# Substitutions in a minibinder against a Paenibacillus CDI immunity protein

The target was a CDI immunity protein domain-containing protein from Paenibacillus.

Target sequence: MNDNIQVVNKERKEWIINQLFLSMGFLDLDTRRPFRMLSEFQFESGNNICGSEFIGCALSAYYTPDEDYYIGENKVSISYDITNEEVIMEEQEFYPYVEQYSMEYVKNNPDFKDEVEECLRNIKKRFKVE

Starting binder: SKSKIEKLENKKVESKLLWLDMLLGEVKDGRVPPGSDNFYKFVDKVIDDETIKEIVGEDPDELDVDEYIEVKEELLEELMEEIEERKENQ

Predicted complex (target, then binder):
Amino acid sequence: MNDNIQVVNKERKEWIINQLFLSMGFLDLDTRRPFRMLSEFQFESGNNICGSEFIGCALSAYYTPDEDYYIGENKVSISYDITNEEVIMEEQEFYPYVEQYSMEYVKNNPDFKDEVEECLRNIKKRFKVE
Amino acid sequence: SKSKIEKLENKKVESKLLWLDMLLGEVKDGRVPPGSDNFYKFVDKVIDDETIKEIVGEDPDELDVDEYIEVKEELLEELMEEIEERKENQ
Repeated sequence: MNDNIQVVNKERKEWIINQLFLSMGFLDLDTRRPFRMLSEFQFESGNNICGSEFIGCALSAYYTPDEDYYIGENKVSISYDITNEEVIMEEQEFYPYVEQYSMEYVKNNPDFKDEVEECLRNIKKRFKVE
Repeated sequence: SKSKIEKLENKKVESKLLWLDMLLGEVKDGRVPPGSDNFYKFVDKVIDDETIKEIVGEDPDELDVDEYIEVKEELLEELMEEIEERKENQ
């Protein structure tokens, strides 16, 4: 049984999303840590999951549909384990956040621009944003 | 005055301070009741068996229950004091 509290408040949801991207290093200098998300989410063959000790992110492809905690097709789940809160959204809804934080990452780490943009093109195609 | 923290690797101390500060913030905001099952689950993530082993220099299974609890509680107190000191110096 999944005892997680689903987050419905917009402000709390965005705070949790922000914590995910902070934990993955998107606002840091001289790190490749964001590629733990960007590389894994490009293709369905990736791990389809990323995170840190207290906040995790999983795409629908990480689950099989017959699992008790399957979140549905084309979804992403962000788990904030300190409070047992969970944010669930469509992959299409999640993409603008990935793009926003990736642009900040490139701003602070311009040498990675081409590699990040390639990942974003693949993620955008995968999440069916268009 | 923080003898247990000094036995730990610096990067592990920084991670533990971050995780504990986040937990304490959720307690202050009322999302995690102090003394709840969820509170202790995250304290146990912050102060795990490997952390205790690093402090005492031997397998935690060889400590009696009272010694294990004492080491854990004292480290928790040291970490909380360090968090408070850093906030006062901001």

All structures and binding effects here were computed rather than measured.

1. With W19→Q, E26→D and N38→L, the binder was predicted to underperform the starting design, the first reference. Originally, binder W19 lay against target E53 and F54, E26 salt-bridged target R12 and hydrogen-bonded to Y80, and N38 bonded to the target's I82 backbone. The candidate had no reliable pose. Aspartate's shorter reach, the missing ring and leucine's nonpolar side chain were all possible causes.

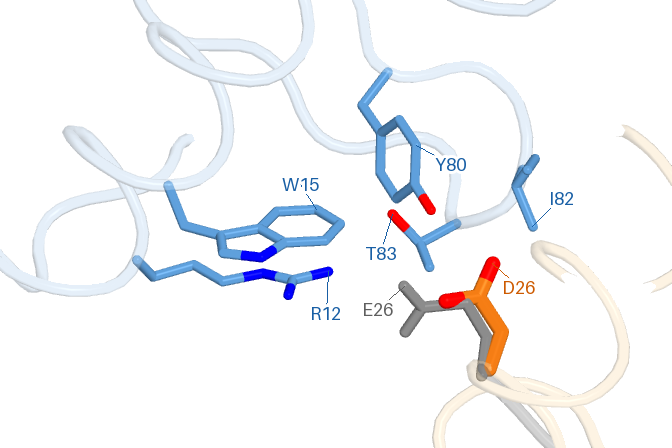
E26→D overlaid on the reference pose near target R12 and Y80, with the old side chain gray, the new orange and target residues blue. Dashes in these pictures mark polar contacts in a single prediction; the description keeps to bonds found in a majority of the models.

2. W19→H with R31→Y appeared to impair predicted binding. Binder loop residue R31 had touched target R12 and T83, despite sharing R12's charge. Removing that repulsion while shrinking the ring at binder position 19 left the binder's placement uncertain.

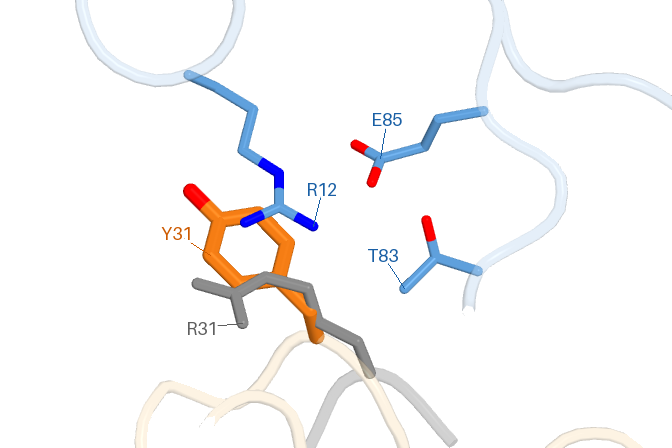
R31→Y beside target R12, T83 and E85.

3. Against the target, E26→F and R31→Y made for a worse binder in the prediction. No dependable pose emerged. Phenylalanine could supply neither of glutamate's polar bonds to target R12 and Y80, a plausible cost.

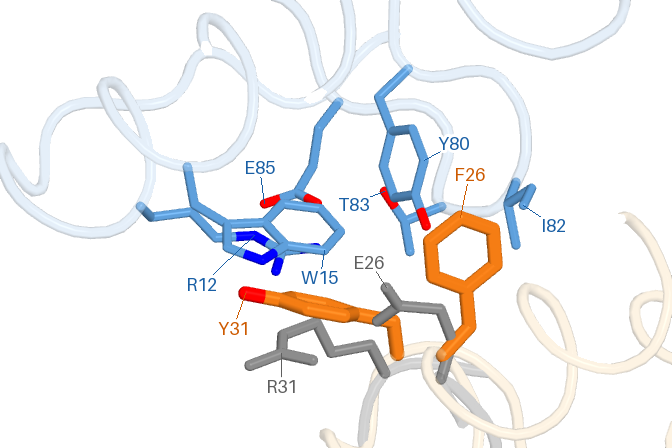
E26→F and R31→Y overlaid on the reference pose near target R12, Y80 and T83.

4. For E26→N with F42→L, the computed call was worse. Binder F42, in helix 2, had rested on target F54 and I82. The new arrangement was unresolved, but leucine offered less surface, and asparagine lacked the charge to pair with target R12.

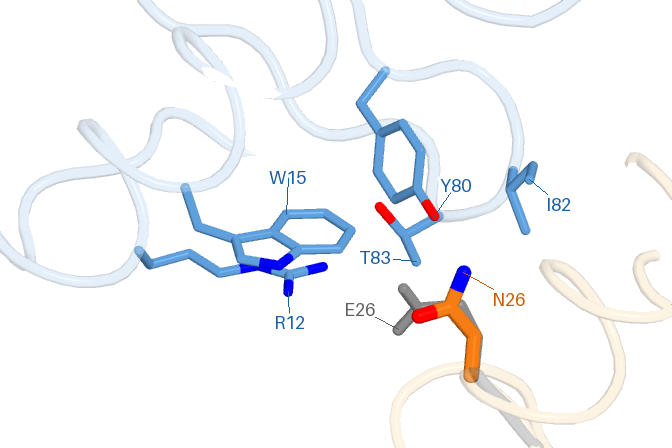
E26→N overlaid on the reference pose near target R12 and Y80.

5. With R31→H and K45→M, the binder was predicted to trail the reference. Binder K45, in helix 2, had only grazed target E53 and D81. The candidate could not be placed reliably; losing positive charge may have mattered against this acidic patch.

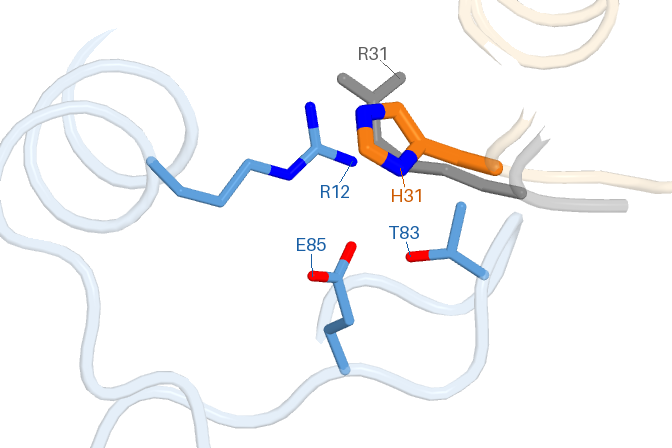
R31→H beside target R12, T83 and E85.

6. W19→F with E26→F appeared to weaken modelled binding. No trustworthy complex formed. Binder position 19 stayed aromatic, but its smaller ring and the loss of the acid facing target R12 could both have contributed.

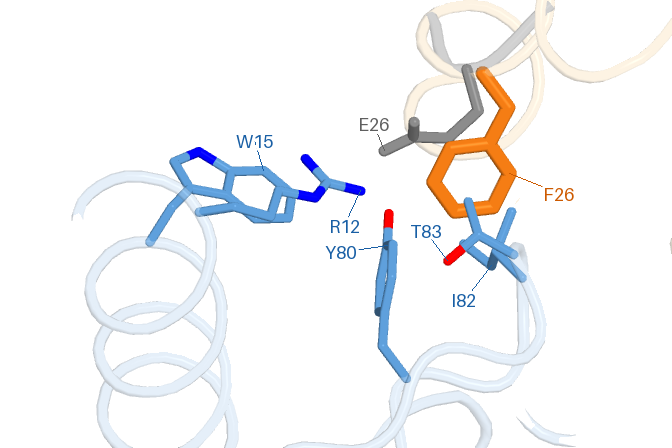
E26→F overlaid on the reference pose near target R12, Y80 and I82.

7. L18→E and M22→F, both in helix 1, made for a poorer predicted binder. Binder L18 had had no stable contact, while M22 had leaned on target I82. A rigid ring may have fitted less easily than flexible methionine, though there was no firm pose to check.

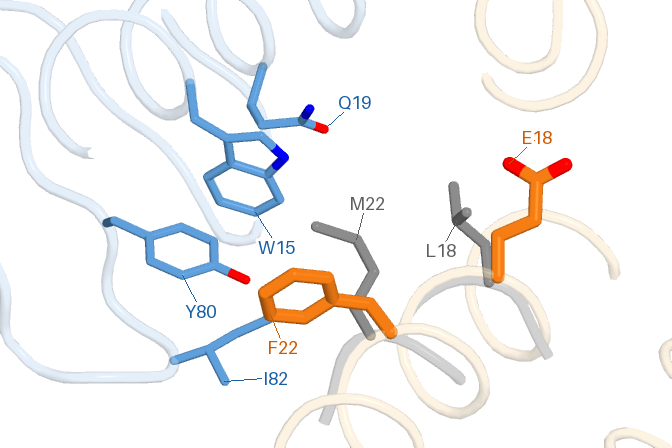
L18→E and M22→F overlaid on the reference pose near target W15, Q19, Y80 and I82.

8. For F42→Q with V46→I, the computed call was far better, and this candidate became the reference. Binder Q42 gave up phenylalanine's contact with target F54, kept that with I82, and hydrogen-bonded to the D81 backbone. Binder I46, like the valine before it, made no consistent contact. In helix 1, L18 gained target F54 and W19 gained I82, while M22 lost I82; binder V32 lost target T83. Satisfying a backbone polar group probably helped, but neither substitution was tested alone.

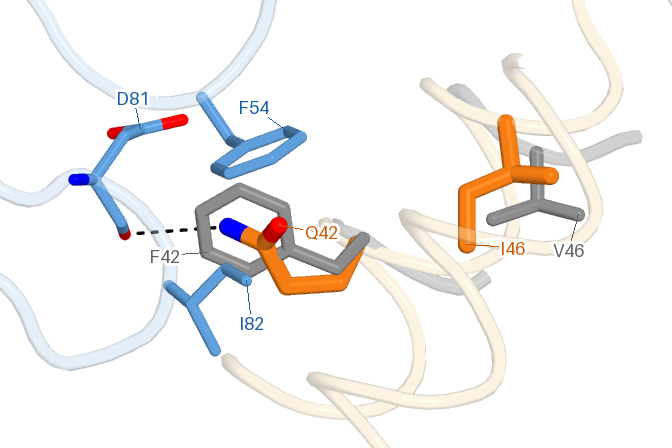
F42→Q and V46→I with target F54, D81 and I82.

9. With S15→A and L23→Y, the binder was predicted to fall far below the reference. These helix 1 residues had only brushed target E53 and I82, respectively, and the candidate had no clear pose. Such light contacts did not explain so large a loss.

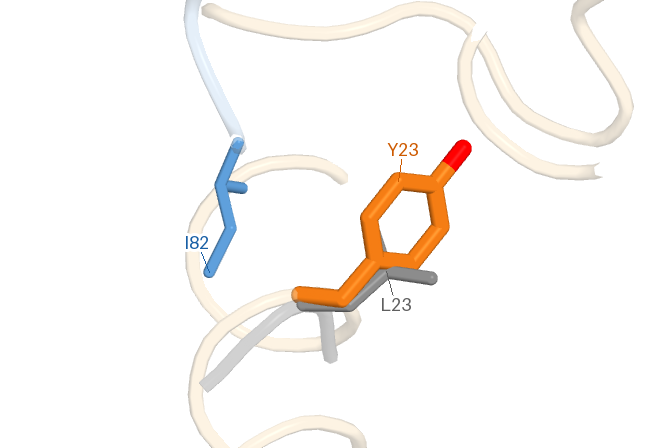
L23→Y beside target I82.

10. E26→L, Q42→R and K45→A appeared to impair predicted binding severely. In the reference, binder E26 and K45 formed salt bridges with target R12 and D81, respectively, and Q42 bonded to the D81 backbone. Replacing all these polar anchors together probably explained why no convincing pose remained.

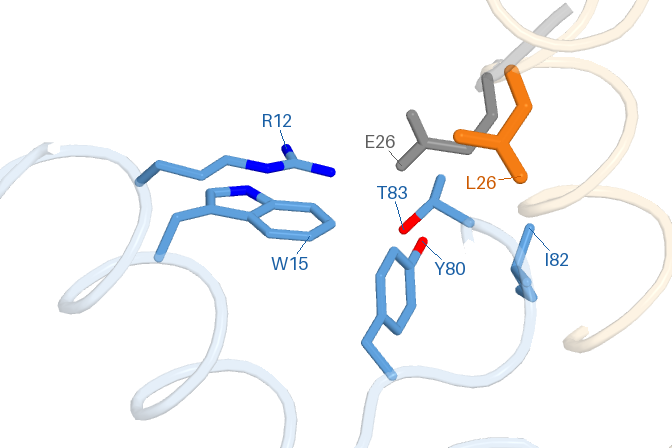
E26→L overlaid on the reference pose near target R12, Y80 and I82.

11. L18→F, W19→H and K45→Y made for a far worse modelled binder. Binder L18 had touched target F54, and W19 had covered E53, F54 and I82. The new placement was uncertain, but histidine offered less nonpolar surface, and tyrosine could not salt-bridge target D81.

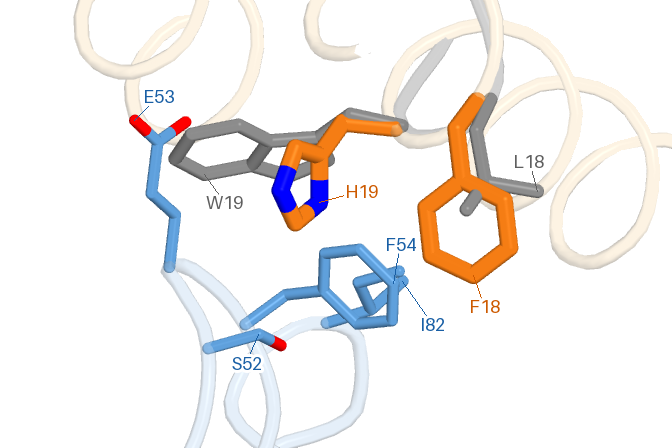
W19→H and L18→F overlaid on the reference pose near target E53, F54 and I82.

12. For L18→F, L23→F and K45→L, the computed call was far worse. Binder F18 kept the contact with target F54, and F23 settled against I82, which leucine had only skimmed. Binder L45, however, lost the salt bridge to target D81 and found no other partner. This suggested that extra hydrophobic contact could not replace the charge pair, although a bulky ring at position 23 may itself have hurt.

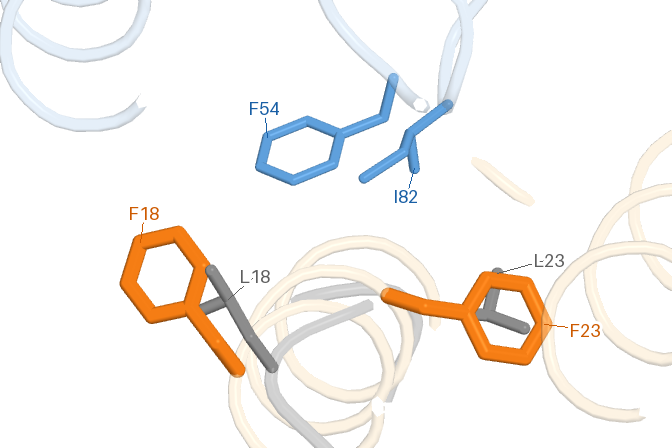
L18→F and L23→F with target F54 and I82.

13. With E9→P and N38→Q, the binder was predicted to outperform the reference, and replaced it. Binder Q38, in helix 2, kept the hydrogen bond to the target's I82 backbone and added bonds to the D81 backbone and N84, plausibly through its longer reach. Binder loop position 9 had no lasting contact before or after, though proline could have contributed indirectly. Binder V32 regained target T83, and L18 left target F54.

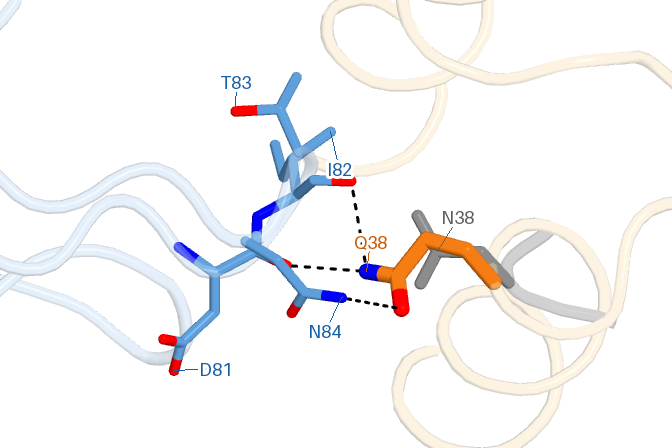
N38→Q with target D81, I82, T83 and N84.

14. Q38→Y with Q42→T appeared to weaken predicted binding greatly. Both binder glutamines had hydrogen-bonded to the backbone of the target's D81–T83 loop, and the candidate had no reliable pose. Tyrosine was probably too bulky, or threonine too short, to reproduce that geometry.

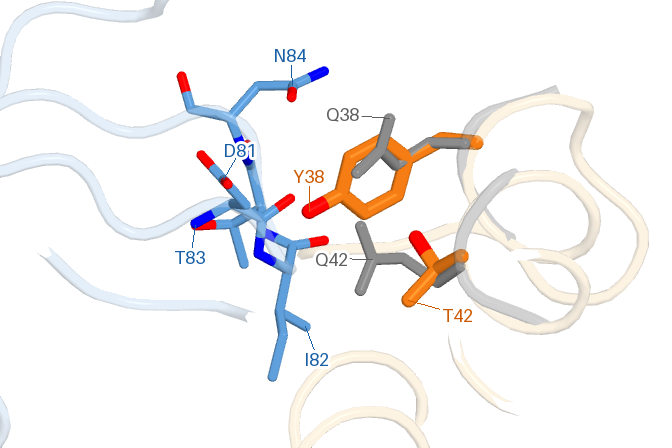
Q38→Y and Q42→T overlaid on the reference pose near target D81, I82 and N84.

15. K4→Y, L18→F and E54→M made for a better predicted binder, which became the reference. None of these binder positions, in a loop, helix 1 and helix 3 respectively, steadily touched the target before or after, so their contacts did not explain the gain. Elsewhere, binder W19 traded target E53 for I55, M22 traded target F54 for Q19, and K45 gained a hydrogen bond to the target's E53 backbone.

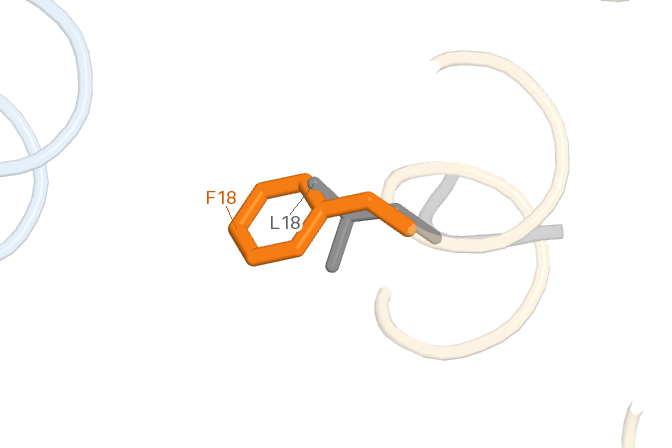
L18→F, with no target residue close enough to draw.

16. For L23→M, R31→K and I46→L, the computed call was far worse. Binder M23 reached target F54 and I82, and L46 touched F54, as I46 had by then. Binder K31 stayed near the like-charged target R12 but lost T83. That loss may have mattered, but the contacts explained the large drop poorly, since binder V32 and Q42 also gained target I82 and F54, respectively.

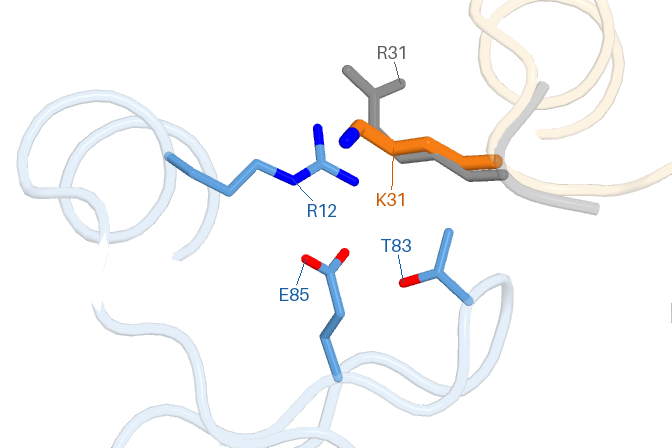
R31→K beside target R12, T83 and E85.

Candidate 15 was the best overall, with a confidently modelled interface and far better predicted binding than the start. It carried K4→Y, E9→P, L18→F, N38→Q, F42→Q, V46→I and E54→M.

Final binder: SKSYIEKLPNKKVESKLFWLDMLLGEVKDGRVPPGSDQFYKQVDKIIDDETIKMIVGEDPDELDVDEYIEVKEELLEELMEEIEERKENQ

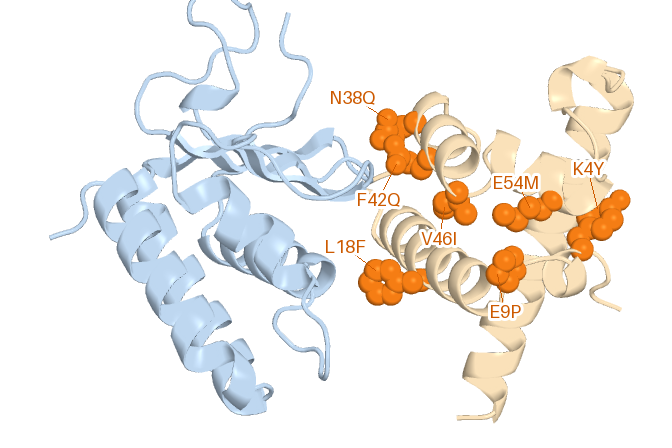
The final complex, with the target pale blue, the binder pale orange and side chains differing from the start as orange spheres.

The predictions favored a binder that met the target's Y80–N84 stretch with well-placed polar side chains. That meant glutamines at binder positions 38 and 42 for backbone hydrogen bonds, glutamate at 26 for target R12 and Y80, and lysine at 45 for target D81 and E53. Nonpolar packing surrounded these: binder W19 on target F54, I55 and I82, M22 on target W15, Q19 and Y80, and I46 on target F54. Binder R31 and V32 covered target T83.

The predictions disfavored every candidate that replaced binder W19, L23, E26, R31 or K45, even conservatively or with added hydrophobic contact. Because substitutions always came in groups, these were best read as positions to leave alone rather than individually proven requirements.